Editing a nanobody against a tetratricopeptide repeat protein

The target is a tetratricopeptide repeat protein from Bacteroidales, or possibly one domain of it: MELISNMLNTDFQEKDKLYYMRGNLYSKKSDWHKAMNDYQKAIDLNAESPAVGARKVLLDILNFYNKDMYNQ

The site is mostly helical, and the binder is a 120-residue nanobody that starts as: QVQLQESGGGLVQAGGSLRLSCAASGSTSNIIYTGWYRQAPGKEREQVAGILNDGRTGYADSVKGRFTISRDNDTVYLQMNSLKPEDTAVYYCAAYTIPVGPYEPWPEYWGQGTQVTVSS

Co-folded model of the target and the binder:
């Protein structure tokens, strides 16, 4: 977690991949808000990111259980 | 990699109960969601119930109050009470994991299915 966040504060190329990786770590920790934010950042940088699929799957799962929590 | 094995299906009279089990093996610490799905002949597969890695559960409206999903370690259960003939289907266990590789899409894993038949 901290290594990825530190690299994001540098001139690192391919930050979309770092945001996707951090999103996946947040998902493993059940930090759904931070996961979704990082997936969106990855998508904003690269529309072809696998974060597109990950965000969609996670949204579908979370909206099935508590749609008001993740309508933002 | 994750492997899922369902058990507990069978034939039961309407009003009866069954308990399905989904045993996970492999890289199970990466599972973020395990769900039960069902498919009746000629119909699309539908989500029945699911459990997140933080323990939150959800149910399709058609099974709320009758079905209960739970987890004990790497085994997810579906307790099905007050069964109806319309619950007849092949029931599948599925899981989403975060990928092992740093740039892969989320893999999904499916069991082979277990038949549930509810007679009137």
């Amino acid at each position: 977690m901290e290594l990825i966040s530190n690299m994001l504060n540098t001139d690192f190329q391919e930050k979309d991949k770092l945001y996707y990786m951090r999103g996946n770590l947040y998902s493993k920790k059940s930090d759904w808000h931070k996961a979704m934010n990082d997936y969106q950042k990855a998508i904003d940088l690269n529309a072809e990111s696998p974060a597109v699929g990950a965000r969609k799957v996670l949204l579908d799962i979370l909206n099935f259980y508590n749609k008001d929590m993740y309508n933002q | 990699q994750v492997q899922l094995q369902e058990s507990g299906g069978g034939l039961v009279q309407a009003g009866g109960s069954l308990r399905l089990s989904c045993a996970a093996s492999g890289s199970t610490s990466n599972i973020i969601y395990t769900g039960w799905y069902r498919q009746a002949p000629g119909k699309e597969r539908e989500q029945v119930a699911g459990i997140l890695n933080d323990g939150r559960t959800g149910y399709a409206d058609s099974v709320k109050g009758r079905f209960t999903i739970s987890r004990d370690n790497d085994t997810v259960y579906l307790q099905m009470n007050s069964l109806k003939p319309e619950d007849t289907a092949v029931y599948y266990c599925a899981a989403y994991t975060i990928p092992v590789g740093p740039y892969e899409p989320w893999p999904e894993y499916w069991g082979q299915g277990t038949q549930v038949t509810v007679s009137s």

Numbering runs sequentially along each chain and follows no antibody scheme. The target offers polar residues such as Asn24, Ser27, Lys28 and Ser30, alongside hydrophobic and aromatic ones such as Trp32, Val57, Ile61, Phe64 and Tyr65. All structures and binding changes here come from computer prediction, not from the lab. Each variant is made from, and compared with, the best design so far, called the parent.

Take D54V+Y59W in the binder's CDR2 loop. Asp54 rests against target Ser30 and hydrogen-bonds to target Trp32, while Tyr59 grazes target Phe64 and Tyr65. Is the pair enhancing, neutral or detrimental? Neutral, by prediction, so the parent stays. Val54 loses the hydrogen bond, and Trp59 only brushes target Phe64. New contacts elsewhere, including a backbone bond from binder Ile51 to target Tyr65, may compensate.

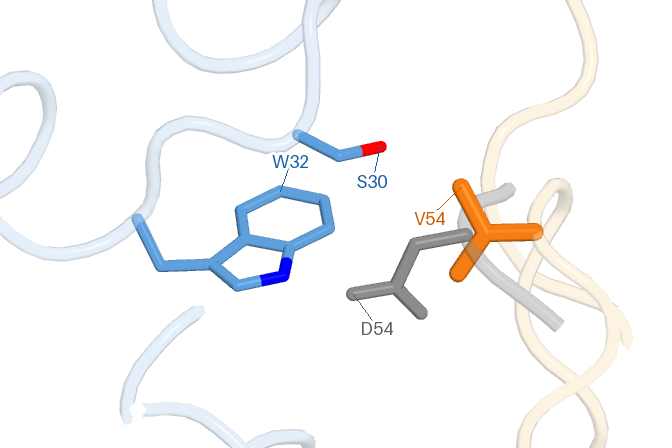
D54V beside target Ser30 and Trp32, with the old side chain gray, the new one orange and target residues blue. Dashes in these pictures mark polar contacts in a single prediction; some don't hold up in repeat predictions, and the text doesn't count them.

In CDR1, binder Tyr33 lies against target Ile61 and Tyr65 and hydrogen-bonds to the latter. Does Y33H reduce binding? No, it greatly increases predicted binding, and this variant becomes the parent. His33 keeps the same contacts, while binder Ile51 and Leu52 gain backbone bonds to target Tyr65 and binder Pro99 meets target Tyr20. The smaller ring may let CDR2 settle against the target, although Leu52 gives up its contact with target Ile61.

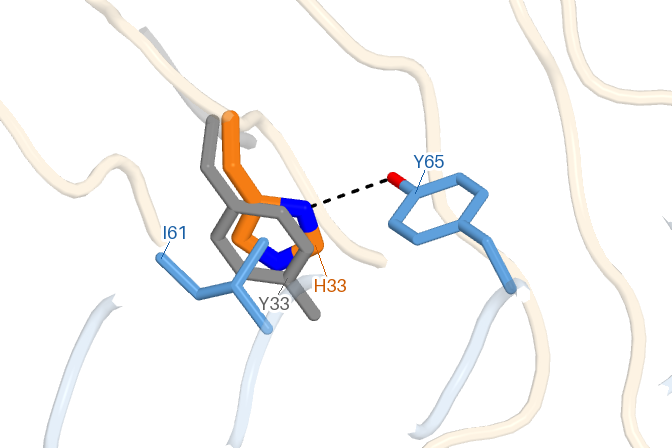
Y33H with target Ile61 and Tyr65.

Binder Ile32 contacts target Ser27 and Trp32, and Tyr96, in CDR3, covers target Val57 and Ile61. Might you tell me whether I32T+Y96M makes a weaker binder? Yes, it is predicted to be weaker and is dropped. Thr32 scarcely reaches target Trp32, Met96 keeps only target Val57, and binder His33 and Leu52 lose their bonds to target Tyr65. Thinner hydrophobic packing is a plausible cause, but neither edit can be blamed alone.

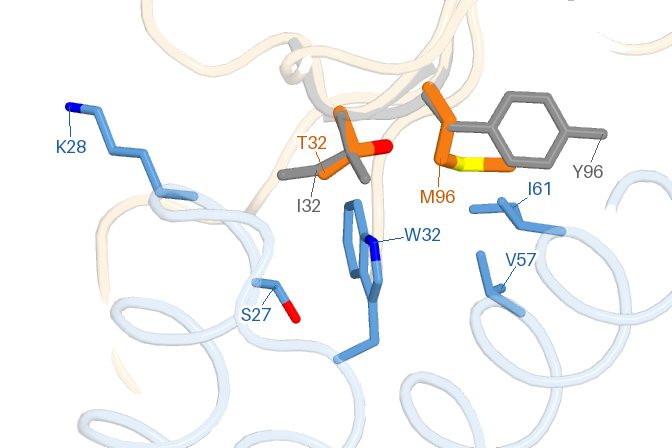
I32T+Y96M with target Ser27, Lys28, Trp32, Val57 and Ile61.

Within CDR3, Pro102 leans on target Met21, and Pro105 skims target Tyr20 and Pro50. Does P102I+P105G sacrifice binding strength? No, modelled strength is preserved, and the parent is unchanged. Neither new residue keeps a steady hold on the target, which suggests that these proline contacts contribute little.

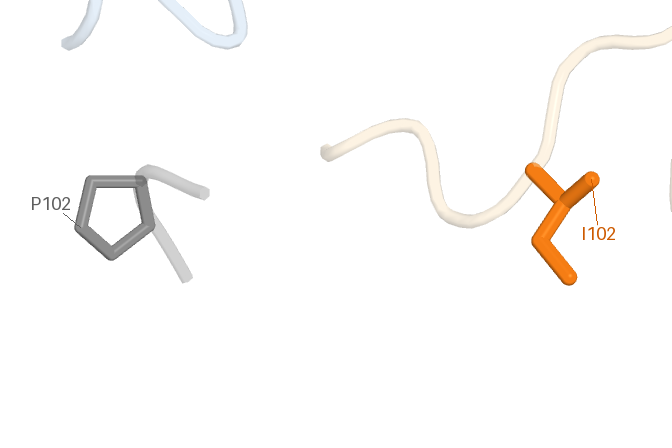
P102I, with the old binder laid onto the new pose and no target residue near enough to draw.

Binder Pro107, also in CDR3, has no lasting contact with the target. Does P107K gain or lose affinity? It gains predicted affinity and becomes the parent. Lys107 has no lasting contact either. Elsewhere, binder Gly50 gains a backbone bond to target Tyr65, and binder Trp106 leaves target Ser27. The contacts do not explain the gain, though a change in loop flexibility or charge might.

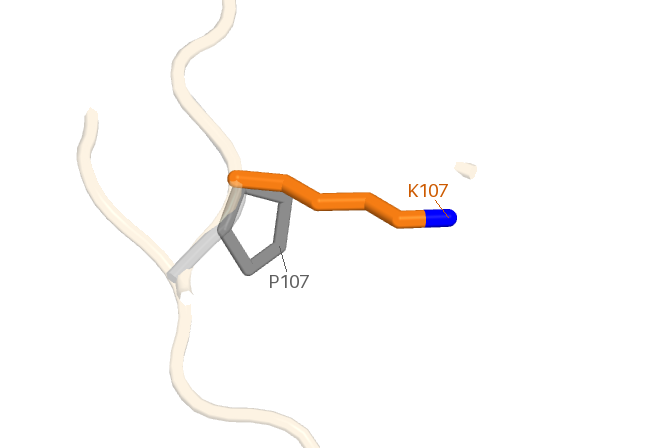
P107K, with no target residue close enough to show.

Gly101 in CDR3 lightly touches target Tyr20 and Met21. How would you classify G101S: enhancing, neutral or detrimental? The computed effect is neutral, and the edit is not kept. Ser101 just brushes target Tyr20, and binder Pro99 slips off that ring. This peripheral position seems to accept a small side chain without profiting from it.

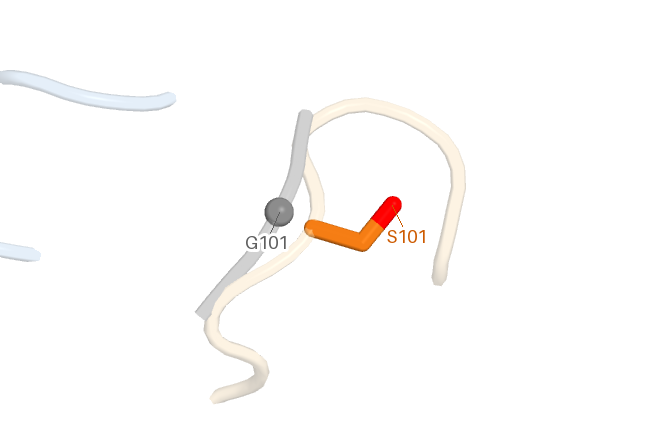
G101S, with no target residue within drawing range.

Trp106 in CDR3 hydrogen-bonds to target Asn24 and spreads over target Tyr39, Ala54, Val57 and Leu58. Does W106L reduce binding? No, predicted binding holds, though the parent keeps its tryptophan. Leu106 retains only target Ala54 and Val57, while binder Pro99 reaches target Asn24 and binder Leu52 reaches target Leu62. A smaller hydrophobic residue may suffice when other contacts adjust, so a well-connected residue need not be indispensable.

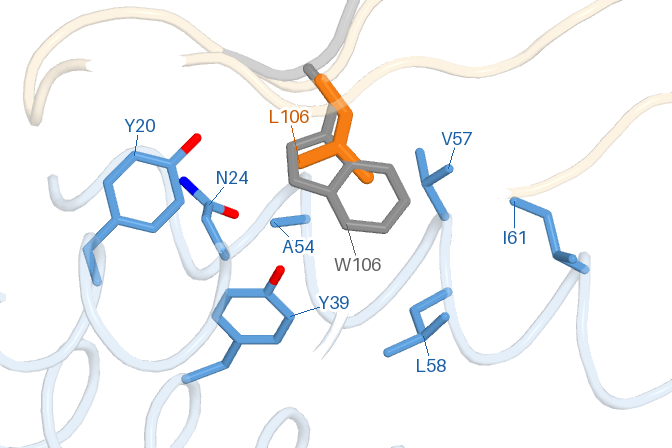
W106L among target Tyr20, Asn24, Tyr39, Ala54, Val57, Leu58 and Ile61.

Binder Asn30, in CDR1, hydrogen-bonds to target Lys28. I wonder, does N30S make this a weaker binder? Not weaker, just equivalent in the prediction, and the parent stands. Ser30 makes no stable contact, and nothing replaces the bond. It is probably worth little, as is common when water can satisfy both partners.

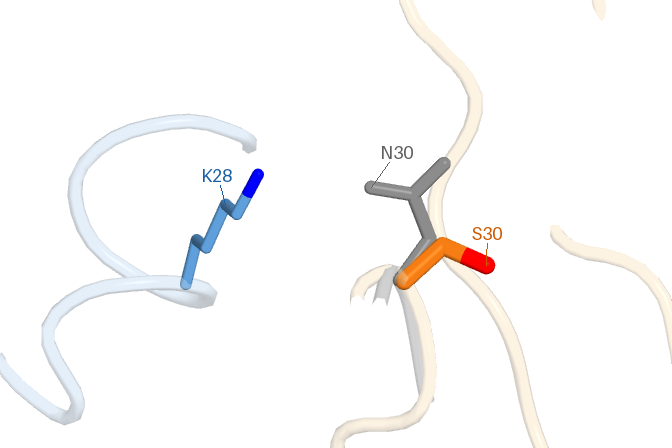
N30S beside target Lys28.

Now consider G58Y+P102L. Gly58 in CDR2 grazes target Phe64, Tyr65 and Asp68, and binder Pro102 sits against target Lys17 and Met21. Does the pair sacrifice strength? Yes, predicted strength is sacrificed, and the variant is set aside. Tyr58 presses on the residues that glycine grazed, while Leu102 keeps only target Met21. Since an earlier pair tolerates isoleucine at 102, bulk at 58 is the likelier cause, though it is not tested alone.

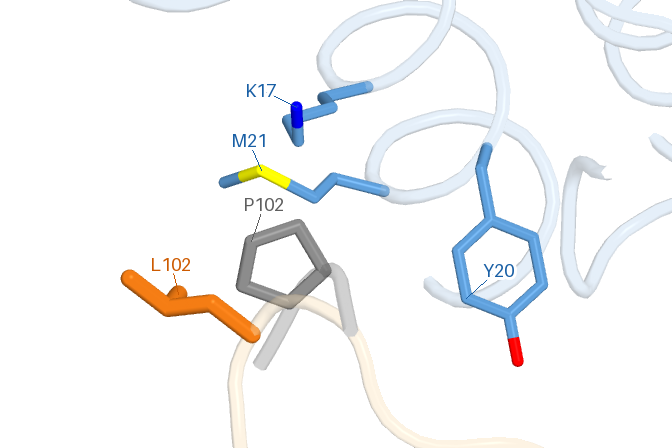
P102L with target Lys17, Tyr20 and Met21.

Leu52 in CDR2 nestles against target Trp32 and Tyr65. Does L52F gain or lose affinity against the parent? Neither; computed affinity is conserved, and leucine stays. Phe52 adds target Ile61, but neighboring binder Asn53 loses its bond to the backbone of target Ser27 and its contact with target Trp32. The larger ring appears to trade some contacts for others.

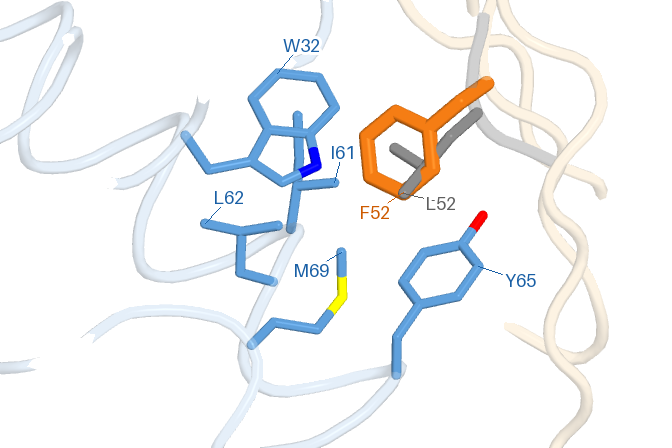
L52F among target Trp32, Ile61, Leu62, Tyr65 and Met69.

Binder Ile51 bonds through its backbone to target Tyr65, and binder Tyr96 lies on target Val57 and Ile61. Would you call I51K+Y96D enhancing, neutral or detrimental? Neutral, as modelled, so neither edit is carried forward. Lys51 keeps the backbone bond, which needs no particular side chain, and Asp96 still touches target Ile61. Binder Asp54 gains bonds to target Ser30 and Trp32, perhaps offsetting the loss of the ring.

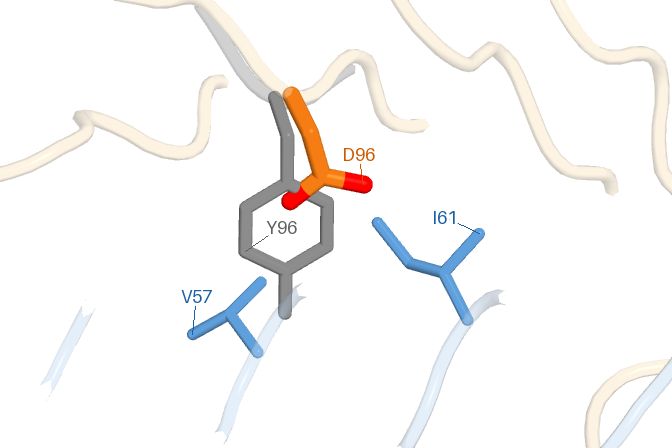
Y96D with target Val57 and Ile61.

Binder Gly58 has only glancing contact with target Phe64, Tyr65 and Asp68, while Ile98 in CDR3 rests on target Asn24 and Lys28. Does G58S+I98V reduce binding? No, it increases predicted binding, giving a new parent. Ser58 fits against target Phe64 and Tyr65 and hydrogen-bonds to the Phe64 backbone. Val98 keeps isoleucine's partners, and binder Pro99 gains target Asn24. The serine bond is an attractive explanation, but this variant cannot divide the credit.

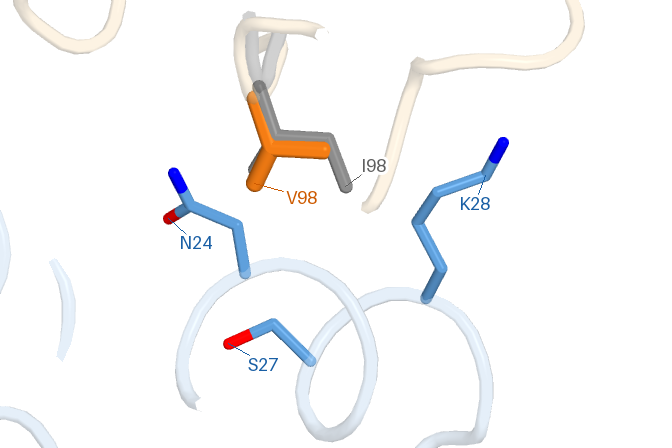
I98V with target Asn24, Ser27 and Lys28.

Gly50 in CDR2 sits just within reach of target Phe64 and Tyr65. Could you tell me whether G50F makes a weaker binder? Yes, a weaker one by prediction, so glycine stays. Phe50 contacts both target rings, and binder Leu52 and Asp54 gain hydrogen bonds, so the contacts alone do not explain the loss. Fitting a large ring here may strain the surrounding interface.

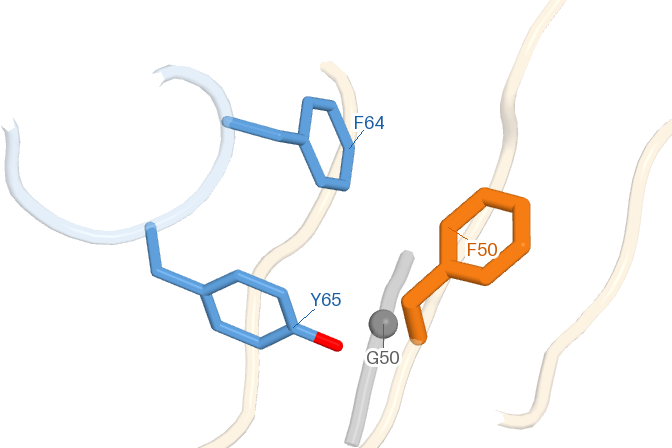
G50F with target Phe64 and Tyr65.

Binder Ser58 touches target Phe64 and Tyr65 and bonds to the Phe64 backbone. Does S58V sacrifice binding strength? Yes, modelled strength falls, and serine is retained. Val58 touches both rings and target Asp68 as well, but has no hydroxyl for the hydrogen bond. This single edit supports the idea that a small polar group serves position 58 better than added bulk, in line with the tyrosine variant.

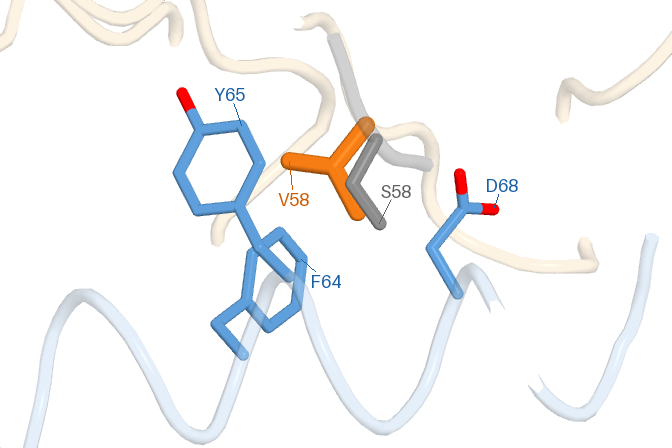
S58V with target Phe64, Tyr65 and Asp68.

Return to binder Gly50 and its faint contact with target Phe64 and Tyr65. Does G50S gain or lose affinity? Neither; predicted affinity is conserved, and the parent remains. Ser50 meets both rings and bonds to target Tyr65 through backbone and side chain, while binder His33 loses its hold on that tyrosine. It looks like an exchange of partners with no net benefit.

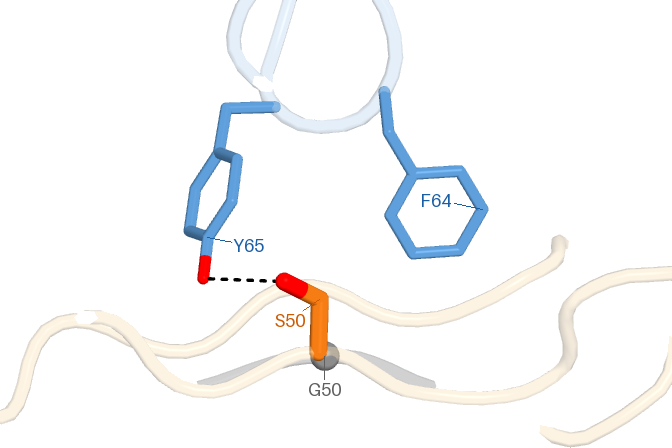
G50S with target Phe64 and Tyr65.

Ile32 in CDR1 lies against target Ser27 and Trp32. Is I32F enhancing, neutral or detrimental? Detrimental to computed affinity, and it is discarded. Phe32 extends to target Leu58 and Ile61, but binder Asn53 loses its bonds to target Ser27 and Ser30 and its contact with target Trp32. The ring probably disturbs a polar network worth more than the added packing.

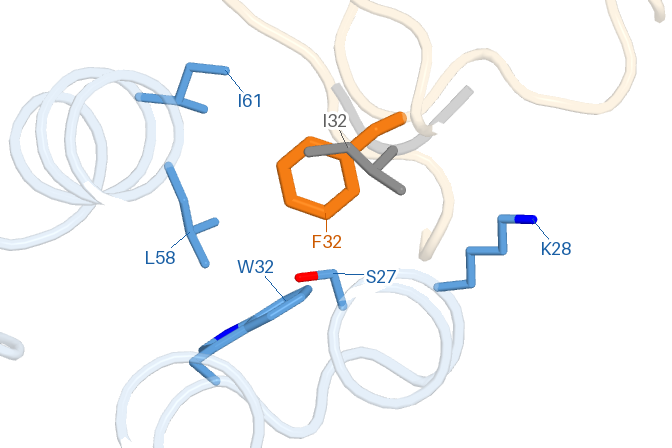
I32F among target Ser27, Lys28, Trp32, Leu58 and Ile61.

G50E puts a charged side chain where binder Gly50 skims target Phe64 and Tyr65. Does it reduce binding? Yes, it reduces predicted binding and is not kept. Glu50 contacts only target Phe64, and binder His33 and Ile51 lose their bonds to target Tyr65. A new salt bridge from binder Lys64 to target Asp68 does not rescue it. Unlike serine, glutamate seems to displace the tyrosine's partners without replacing them, and burying a charge beside aromatic rings is likely costly.

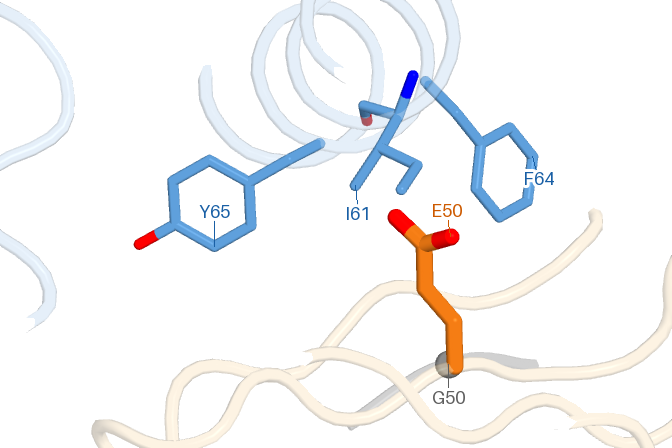
G50E with target Ile61, Phe64 and Tyr65.

Ser29 in CDR1 brushes target Lys28, and Pro99 in CDR3 rests on target Tyr20 and Asn24. I wonder whether you would expect S29T+P99M to make a weaker binder? It does, in the prediction, and the parent stays. Thr29 still only brushes the lysine, while Met99 exchanges proline's packing for a backbone bond to target Asn24. Losing proline's rigidity may matter, but the two edits are not separated.

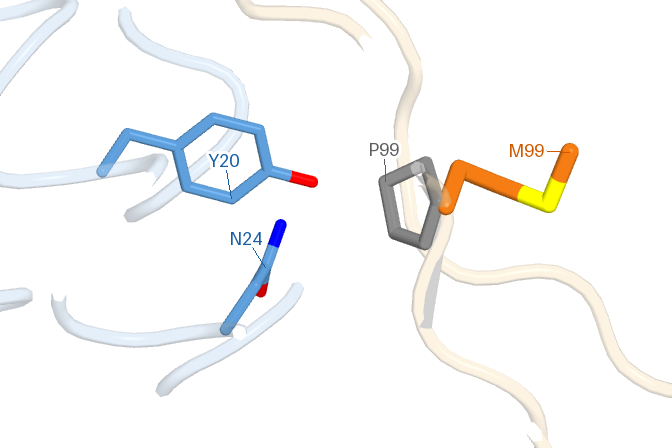
P99M with target Tyr20 and Asn24.

The best design overall carries Y33H+G58S+I98V+P107K. It has a confidently modelled interface and is predicted to bind far better than the start: QVQLQESGGGLVQAGGSLRLSCAASGSTSNIIHTGWYRQAPGKEREQVAGILNDGRTSYADSVKGRFTISRDNDTVYLQMNSLKPEDTAVYYCAAYTVPVGPYEPWKEYWGQGTQVTVSS

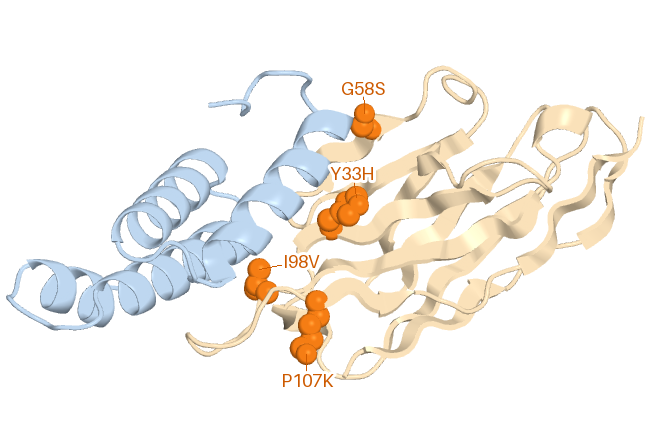
The final complex, with the target pale blue, the binder pale orange and the side chains that differ from the start as orange spheres.

What, then, does this target want from a binder? The predictions favor compact side chains around target Phe64 and Tyr65: histidine at binder position 33, serine at 58 to bond with the target backbone, and glycine or serine at 50, with the backbone of 51 bonding to Tyr65. Near target Ser27, Ser30 and Trp32, they favor isoleucine at binder position 32, a hydrophobic residue at 52, and Asn53 left in place to make its hydrogen bonds. In CDR3, they favor Val98 and Pro99 against target Asn24, a hydrophobic residue at 106 over target Ala54 and Val57, and lysine over proline at 107, despite its lack of a steady contact.

Binder positions 30 and 101 tolerate serine, and 102 and 105 also appear to allow change. The predictions argue against phenylalanine or glutamate at 50, bulkier replacements for serine at 58 and phenylalanine at 32, and less certainly against threonine at 32 or giving up Pro99. Several of those edits add contacts and still lower predicted binding, so a new side chain is best judged by what it does to its neighbors as well as by what it touches.